Tuning a minibinder against an ASCH domain-containing protein

Target, an ASCH domain-containing protein from Actinomycetes: MRAACSHARRSYDRHMTTTPEPDLPPVEFAFPGPLRDQLVAAIASGEKTSTSSLLIQYDADDEELPVVGSRGSVIDSDGRPVLVVETTYVEVARLADVPLAHAVDEGEGFTTVAEWRAGHEGFWGSAEVLAELPDGFALDDDTEIVLERFRVVDGRA

Starting binder, 92 residues: LEGLSPKEREKEIRYMKNPKQFLLMREAFLDLADRFRKGEGGKPLGPELVRVLRQLHEIYHALVAAGGKFTDEIHEAYQPVLKEVRRMSRRV

Backbone model:
């Protein structure tokens, strides 16, 4: 008689996921840490309904721009999905042409485009972000920004 | 802080120009990033991931600026790191 396999049991069988939600692609707002925590909290509160990206960041990975109607799981600083968002608007605009409404809706307390621009130039000029940009890249008025709007899809549809 | 003596700066610069150190830091970063995405290894991994990234970027930059015959290989070896960075930094 061979009974050896019984002690090789897999305890993880009792930990099957109970999450009924579909596997959505992750959506990350800034690097893990205080800024991400701030942005995720602003999304959860409804203060943040817009976000900005450099167009060149999409070109580097041959990635398509966000598509209106697509959904993603927002990832917190612990790597956990905490919210679902749906893209509602996408535009490519010059840095100099970013609208005040977009800047305010970033949910970071900006009241002017100048404040928004200073904050975002600080982020895009950080060592971590510059590392992934081409050598000689410089922000200027003609730099192309992806303007994205979204809503939280947390049973409030 | 700019608290390093001239000798300490020379040592730090030489350390930052070491291809072996670059490869070690790259593997450390990629391992942390993989564990972060999978929720493995306890929390919080986020701050450590960013700290390792900053060190790795400084080493990478110093190696590329030195302009040796391995510059193309260093750039190519850095691409997986850059892909992780672009994913995390995409939206603000």
């Amino acid at each position: 008689m061979r009974a050896a396999c019984s002690h090789a049991r897999r305890s993880y069988d009792r930990h099957m996921t109970t999450t009924p939600e579909p596997d959505l692609p992750p959506v990350e707002f800034a690097f893990p840490g205080p800024l991400r925590d701030q942005l995720v909290a602003a999304i959860a509160s409804g203060e943040k309904t817009s976000t900005s990206s450099l167009l060149i960041q999409y070109d580097a990975d041959d990635e398509e721009l966000p598509v209106v109607g697509s959904r993603g799981s927002v990832i917190d600083s612990d790597g956990r999905p905490v919210l679902v968002v749906e893209t509602t608007y996408v535009e490519v605009a010059r840095l100099a042409d970013v609208p005040l409404a977009h800047a305010v809706d970033e949910g970071e307390g900006f009241t002017t485009v100048a404040e928004w621009r200073a904050g975002h130039e600080g982020f895009w000029g950080s060592a971590e972000v510059l590392a992934e940009l081409p050598d000689g890249f410089a922000l200027d008025d003609d730099t192309e920004i992806v303007l994205e709007r979204f809503r939280v899809v947390d049973g409030r549809a | 802080l700019e608290g390093l003596s001239p000798k300490e700066r020379e040592k730090e610069i030489r350390y930052m120009k070491n291809p072996k150190q670059f490869l070690l830091m790259r593997e450390a970063f990629l391992d942390l990033a993989d564990r972060f995405r999978k929720g493995e290894g306890g929390k919080p991994l986020g701050p450590e991931l960013v700290r390792v990234l900053r060190q790795l970027h400084e080493i990478y930059h110093a190696l590329v600026a030195a302009g040796g015959k391995f510059t193309d290989e260093i750039h190519e070896a850095y691409q997986p790191v850059l892909k992780e960075v672009r994913r995390m930094s995409r939206r603000v």

The target site combines nonpolar surface (F31, P32, F123) with many acidic side chains (including D61, E63, E128, E132 and E148). The starting binder engages it mainly through helix 4 and the tail beyond, with further contacts from helices 2 and 3. Every structure and binding outcome here is a computer prediction, not a measurement.

Each mutant is made from, and compared with, the best design so far, called the parent. Residues belong to the binder unless marked as the target's.

1. Is E48Q predicted to undermine what the parent already does well? Result: No, it keeps pace. Neither glutamate nor glutamine at this helix 3 position makes a steady target contact, so the charge seems to matter little in this pose. The parent stays.

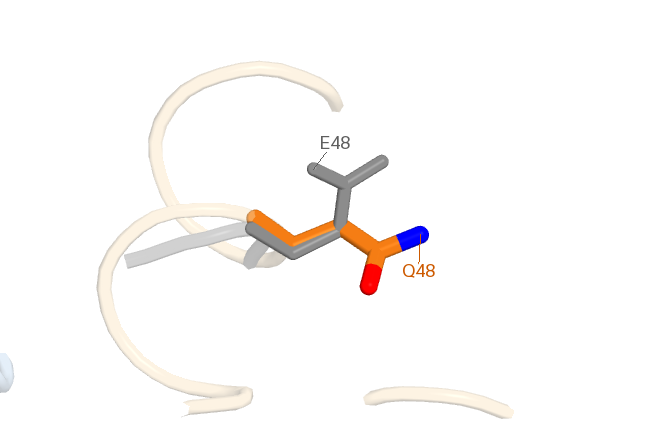
E48Q, with the old side chain gray and the new one orange; target residues, blue in close-ups, are too distant to appear here. Throughout, dashed lines are the polar contacts of just the one model drawn; the discussion ignores those that don't recur across predictions.

2. Up, down or flat: where does L49V/Y78A/R91P send predicted binding? Result: Far down. In the parent, L49 and Y78 only graze the target, whereas R91 lies against target V27, F29 and T51, forms a salt bridge with target E148 and hydrogen-bonds backbone to backbone with target A30. The mutant has no reliable pose. Proline lacks both the charge and a backbone NH, making it a likely culprit, though the other mutations may contribute.

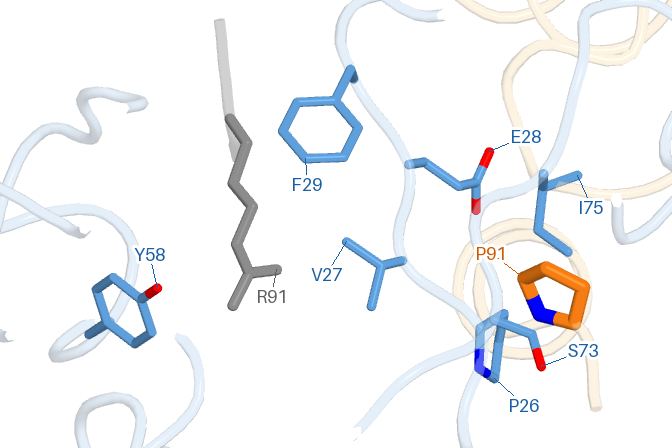
R91P laid onto the parent's pose, with target residues including V27, E28 and F29.

3. Is F36L/K83R/R91E expected to bind less or more avidly than the parent? Result: Far less avidly. The parent's F36 rests on target P32 and the target's S77–G79 loop, while K83 only brushes target D61. The mutant cannot be placed with confidence. R91E would turn attraction to target E148 into repulsion, a plausible cause that this combination does not isolate.

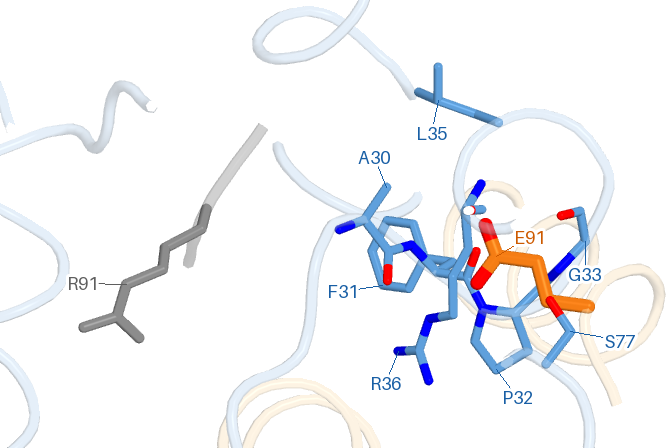
R91E laid onto the parent's pose, with target residues including A30, F31 and P32.

4. Is L82Y harmful or helpful to the modelled complex? Result: Harmful. Tyrosine sits against target E132, as leucine does. Further along helix 4, R86 stops packing against target D61 and M88 leaves target P32, although R86 gains a hydrogen bond to the target E132 backbone and F36 reaches target R36. The larger ring may disturb how the helix is seated.

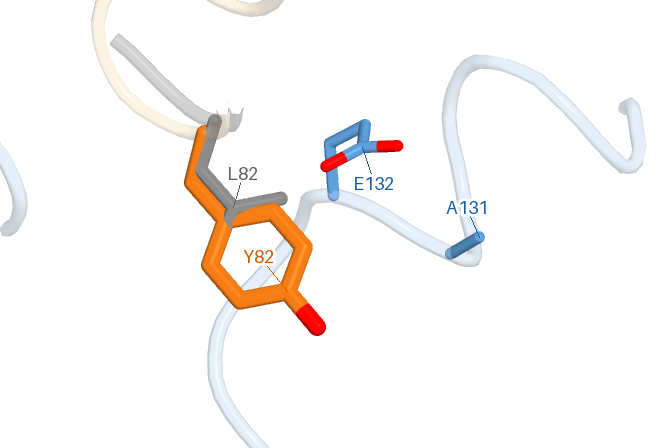
L82Y beside target A131 and E132.

5. Does S89L weaken the parent's predicted hold on the target? Result: No, it holds level. S89, on helix 4, touches target F31 and F123 and hydrogen-bonds to target Q57. Leucine gives up that bond but adds contact with target A30, E128 and V129, while R86, M88 and V92 each lose some contact. Gains and losses appear to cancel, and the parent is kept.

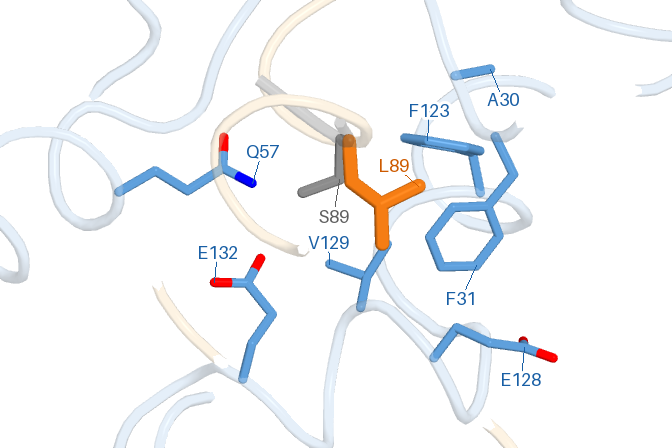
S89L among target residues including F31, Q57, F123 and V129.

6. Does computed binding go up, down or stay flat with R86E/R87D/R90E? Result: Sharply down. In the parent, R86 forms a salt bridge with target D61, R90 pairs with target D61 and E63, and R87 skims target E28. No dependable pose emerges for the mutant, probably because an acidic stretch of helix now faces an acidic surface.

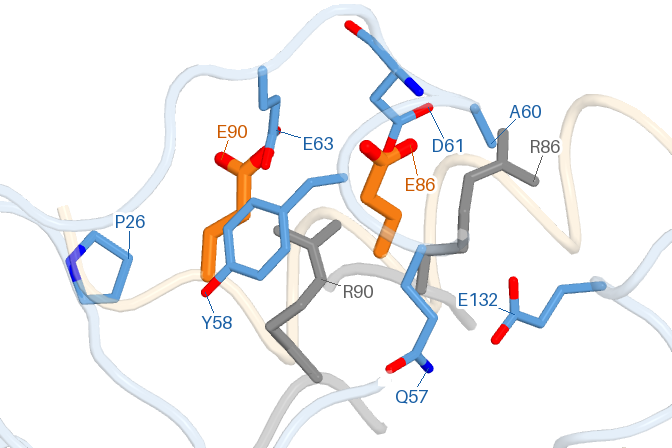
R86E and R90E laid onto the parent's pose, with target residues including D61, E63 and E132.

7. Would you expect F36Y to bind less or more avidly than the parent? Result: About equally avidly, by prediction. The ring stays against target P32, D78 and G79, loses target S77, and gains hydrogen bonds to target E28 and R36. These may do little more than replace bonds to water. The mutation is not kept.

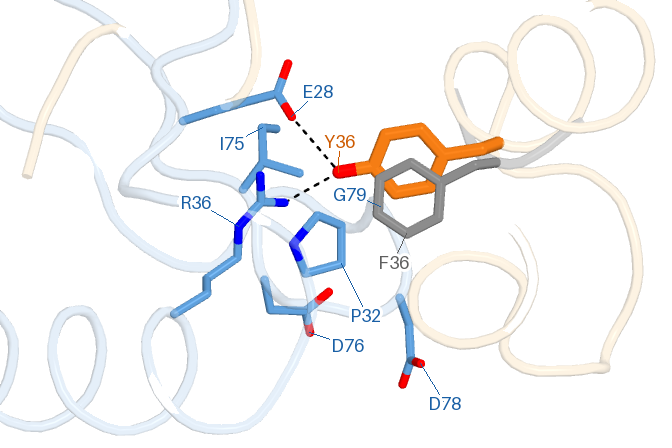
F36Y with target residues including E28, P32, R36 and D78.

8. Does V50H/S89L/R91L harm or help the predicted complex? Result: It harms it greatly. H50 settles against target F31, which valine only grazes, and L89 again reaches target E128 and V129. L91 keeps target F29 and the backbone bond to target A30 but loses target V27, T51 and E148; neighbouring R90 and V92 also lose contacts. Since S89L alone is neutral, suspicion falls on the missing arginine, without clearing V50H.

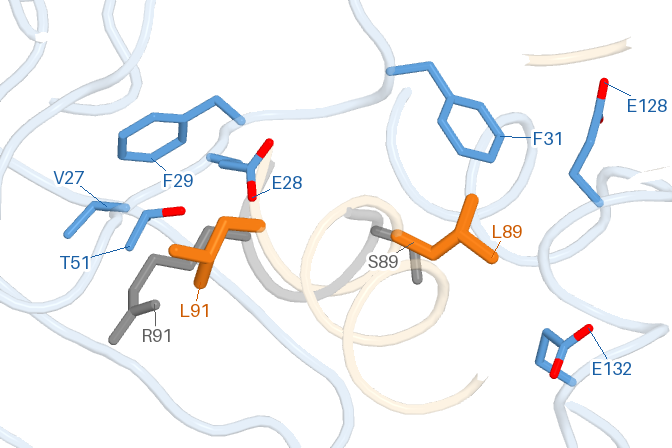
R91L and S89L with target residues including V27, F29, F31 and T51.

9. Does S89D undercut the parent's modelled binding? Result: Yes, severely. Serine sits against target F31 and F123, and the aspartate mutant finds no convincing pose. Because the larger leucine is tolerated, charge is a likelier problem than size: a carboxylate would be partly buried beside aromatic rings, near target E132.

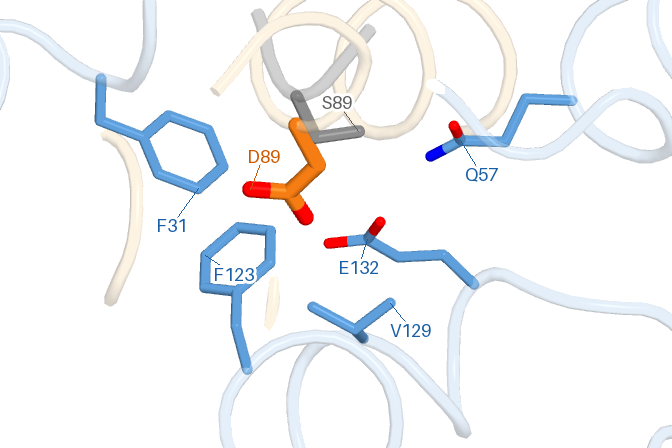
S89D with target F31, Q57, F123, V129 and E132.

10. Up, down or flat: how does N18E/F36N/H61E affect predicted binding? Result: Flat. Positions 18 and 61 have no steady target contact before or after. N36 only skims the target's S77–G79 loop, where phenylalanine rests, and R90 loses packing against target S53 and Q57. The contacts do not explain why these losses go unpunished. The parent stays.

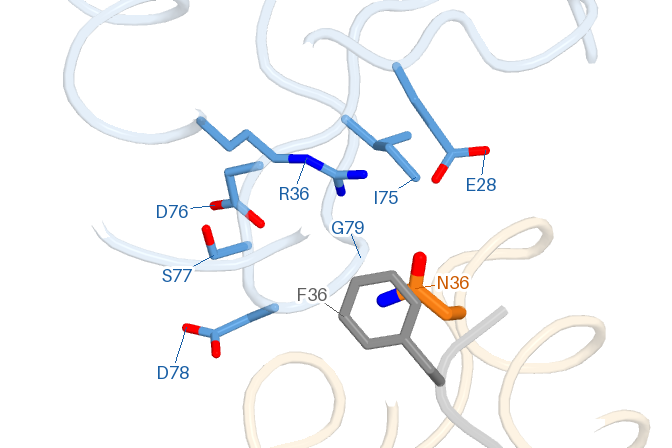
F36N with target residues including E28, R36, S77 and D78.

11. Is F36N alone predicted to bind less or more avidly than the parent? Result: Far more avidly. The ring's packing gives way to a hydrogen bond from N36 to the target P32 backbone, and the binder shifts. K11 on helix 1 now forms salt bridges with target D59 and D62, while R54 and H57 on helix 3 release target E128 and A131. The small polar side chain seems to permit a better seating, a benefit that N18E, H61E or both apparently cancel in mutant 10. This mutant becomes the parent.

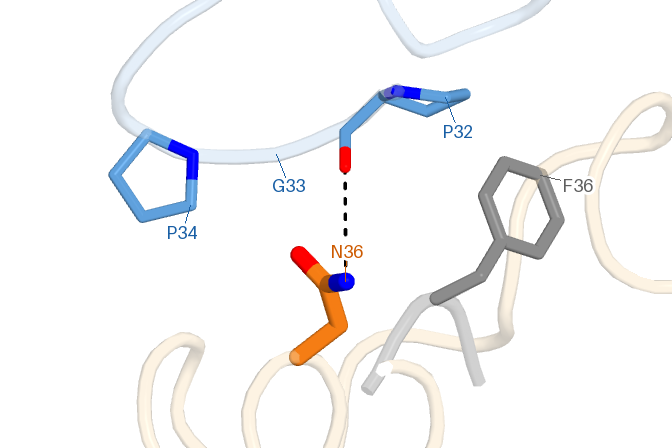
F36N, with the old binder laid onto the new pose, beside target P32, G33 and P34.

12. Is A28Y/N36V/R87I harmful or helpful to the computed complex? Result: Very harmful. A28 fits against target A127 and E128, but tyrosine makes no steady contact. V36 touches target P32 without the hydrogen bond, and I87 forfeits a salt bridge with target E28. The pose shifts, helix 3 returns to target E128, and K11 loses its partners. Any of the mutations could be responsible.

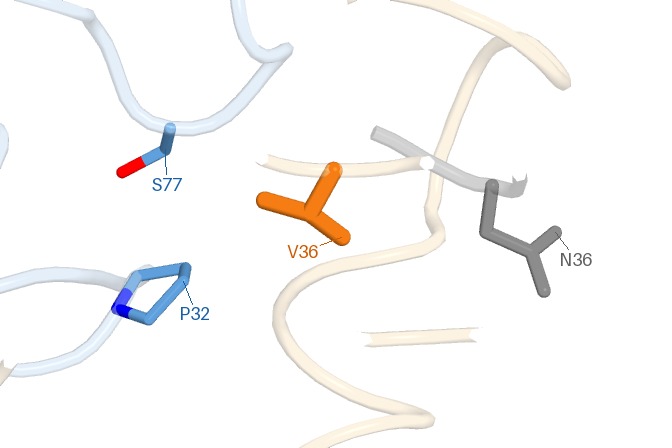
N36V, with the old binder laid onto the new pose, beside target P32 and S77.

13. Is G46S expected to erode what the parent achieves? Result: No, it performs about the same. This loop glycine hardly reaches target S77; serine hydrogen-bonds to that residue's backbone and touches target P32. Neighbouring P47 loses target G79, perhaps offsetting the gain. Glycine is retained.

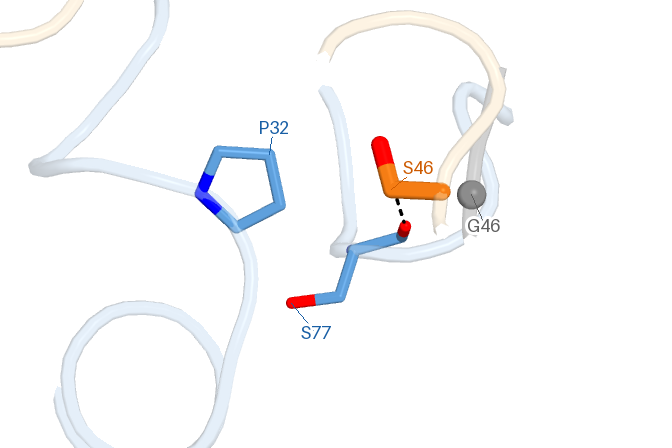
G46S beside target P32 and S77.

14. Is predicted binding up, down or flat for K17Y/V85F/S89N? Result: Far down. K17 hydrogen-bonds to the backbone of target A131, E132 and L133, an attachment that tyrosine loses. F85 adds target F31 and E128 to valine's contact with target E132, but N89 lacks serine's hydrogen bonds to target Q57 and E132. The binder moves and K11 disengages. The added bulk apparently cannot make up for the lost polar contacts, though individual effects are unresolved.

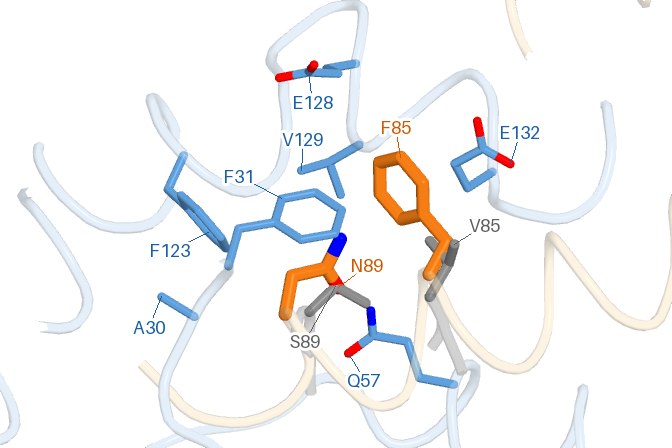
S89N and V85F with target residues including F31, Q57, E128 and E132.

15. Should G39E/E48Q/R90K bind less or more avidly than the parent? Result: More avidly, in the prediction. E39 gains contact with target P34, as does neighbouring E40. In this parent, E48 forms a salt bridge with target R36 but lies close to the like-charged target E28; glutamine hydrogen-bonds to both. That may relieve a repulsion not seen in the pose behind mutant 1. K90 preserves arginine's contacts with target S53, Y58 and E63, losing a hydrogen bond to target Q57. No single mutation can take the credit, and all three pass into the new parent.

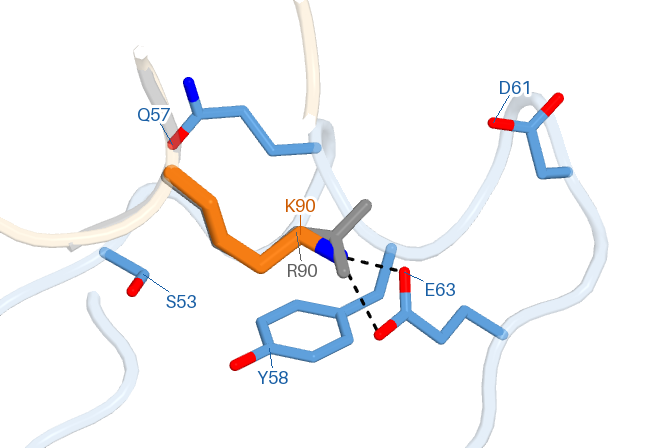
R90K with target S53, Q57, Y58, D61 and E63.

16. Does K11E/N36G/E40R hurt or help the modelled complex? Result: It hurts it badly. E11 loses lysine's salt bridges with target D59 and D62, G36 bonds to the backbone of target G79 instead of target P32, and R40 leaves target P34. As the pose shifts, R14 and Y15 also release target D59. Charge reversal plausibly drives helix 1 away, although losing N36 may matter too.

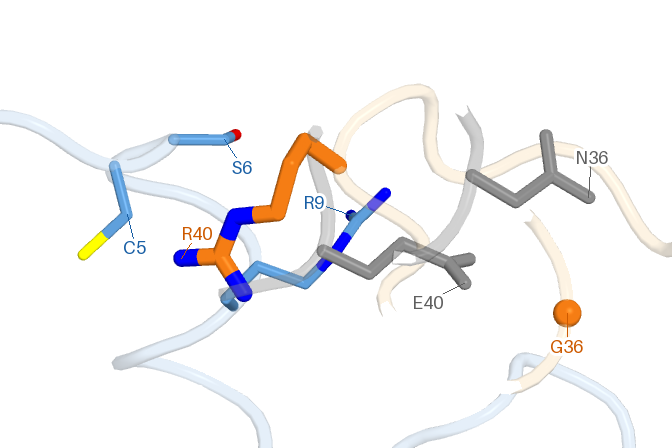
E40R and N36G, with the old binder laid onto the new pose, and target C5, S6 and R9.

17. Does L32R undermine the parent's predicted binding? Result: Yes, by a wide margin. L32 on helix 2 lies against target F31, whereas arginine finds no steady partner. The binder shifts, R54 regains target E128, and K11 parts from target D59 and D62. Even on an acidic target, positive charge seems a poor substitute for a snug nonpolar contact. The parent stays.

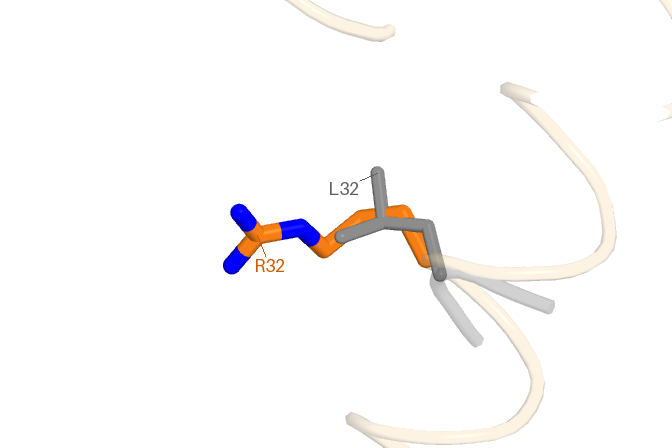
L32R, with the old binder laid onto the new pose and no target residue near enough to draw.

The best design is mutant 15, which carries F36N/G39E/E48Q/R90K. Its interface is modelled with confidence, and it is predicted to bind far better than the starting binder.

Final sequence: LEGLSPKEREKEIRYMKNPKQFLLMREAFLDLADRNRKEEGGKPLGPQLVRVLRQLHEIYHALVAAGGKFTDEIHEAYQPVLKEVRRMSKRV

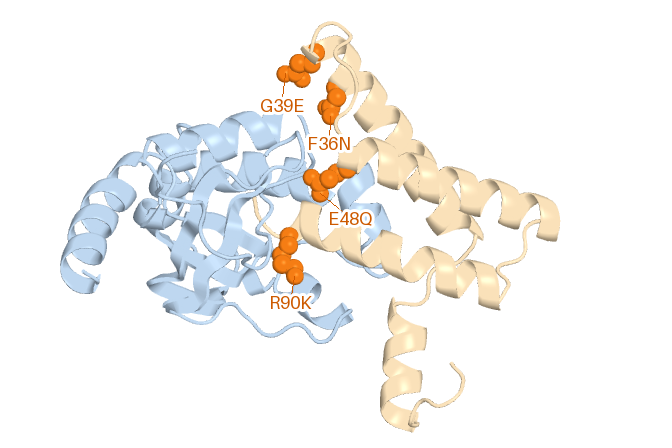
The final complex, with the target pale blue, the binder pale orange and the side chains that differ from the start as orange spheres.

The predictions favor a binder anchored by helix 4 and its tail. Positive side chains at 86, 87, 90 and 91 meet target D61, E28, E63 and E148 respectively, with either lysine or arginine serving at 90. Nonpolar M88 and V92 cover target F31 and F123, while the backbone of this segment bonds to target A30 and the target's T51–S53 strand. Position 89 accepts serine or leucine.

They also favor the seating that comes with asparagine at 36, bonded to the target P32 backbone. In it, K11 and R14 face the target's acidic patch around D59, K17 holds the target backbone near E132, small A28 fits against target A127, and nonpolar L32 meets target F31. Glutamate at 39 and neutral, polar glutamine at 48 are favored as part of a set with K90.

The clearest things to avoid are aspartate at 89, arginine at 32 and, less severely, tyrosine at 82. Combined mutations also argue against replacing R91 or putting acids at 11, 86, 87 and 90. Overall, the predictions favor positive charge where it has an acidic partner, and uncharged side chains against target F31.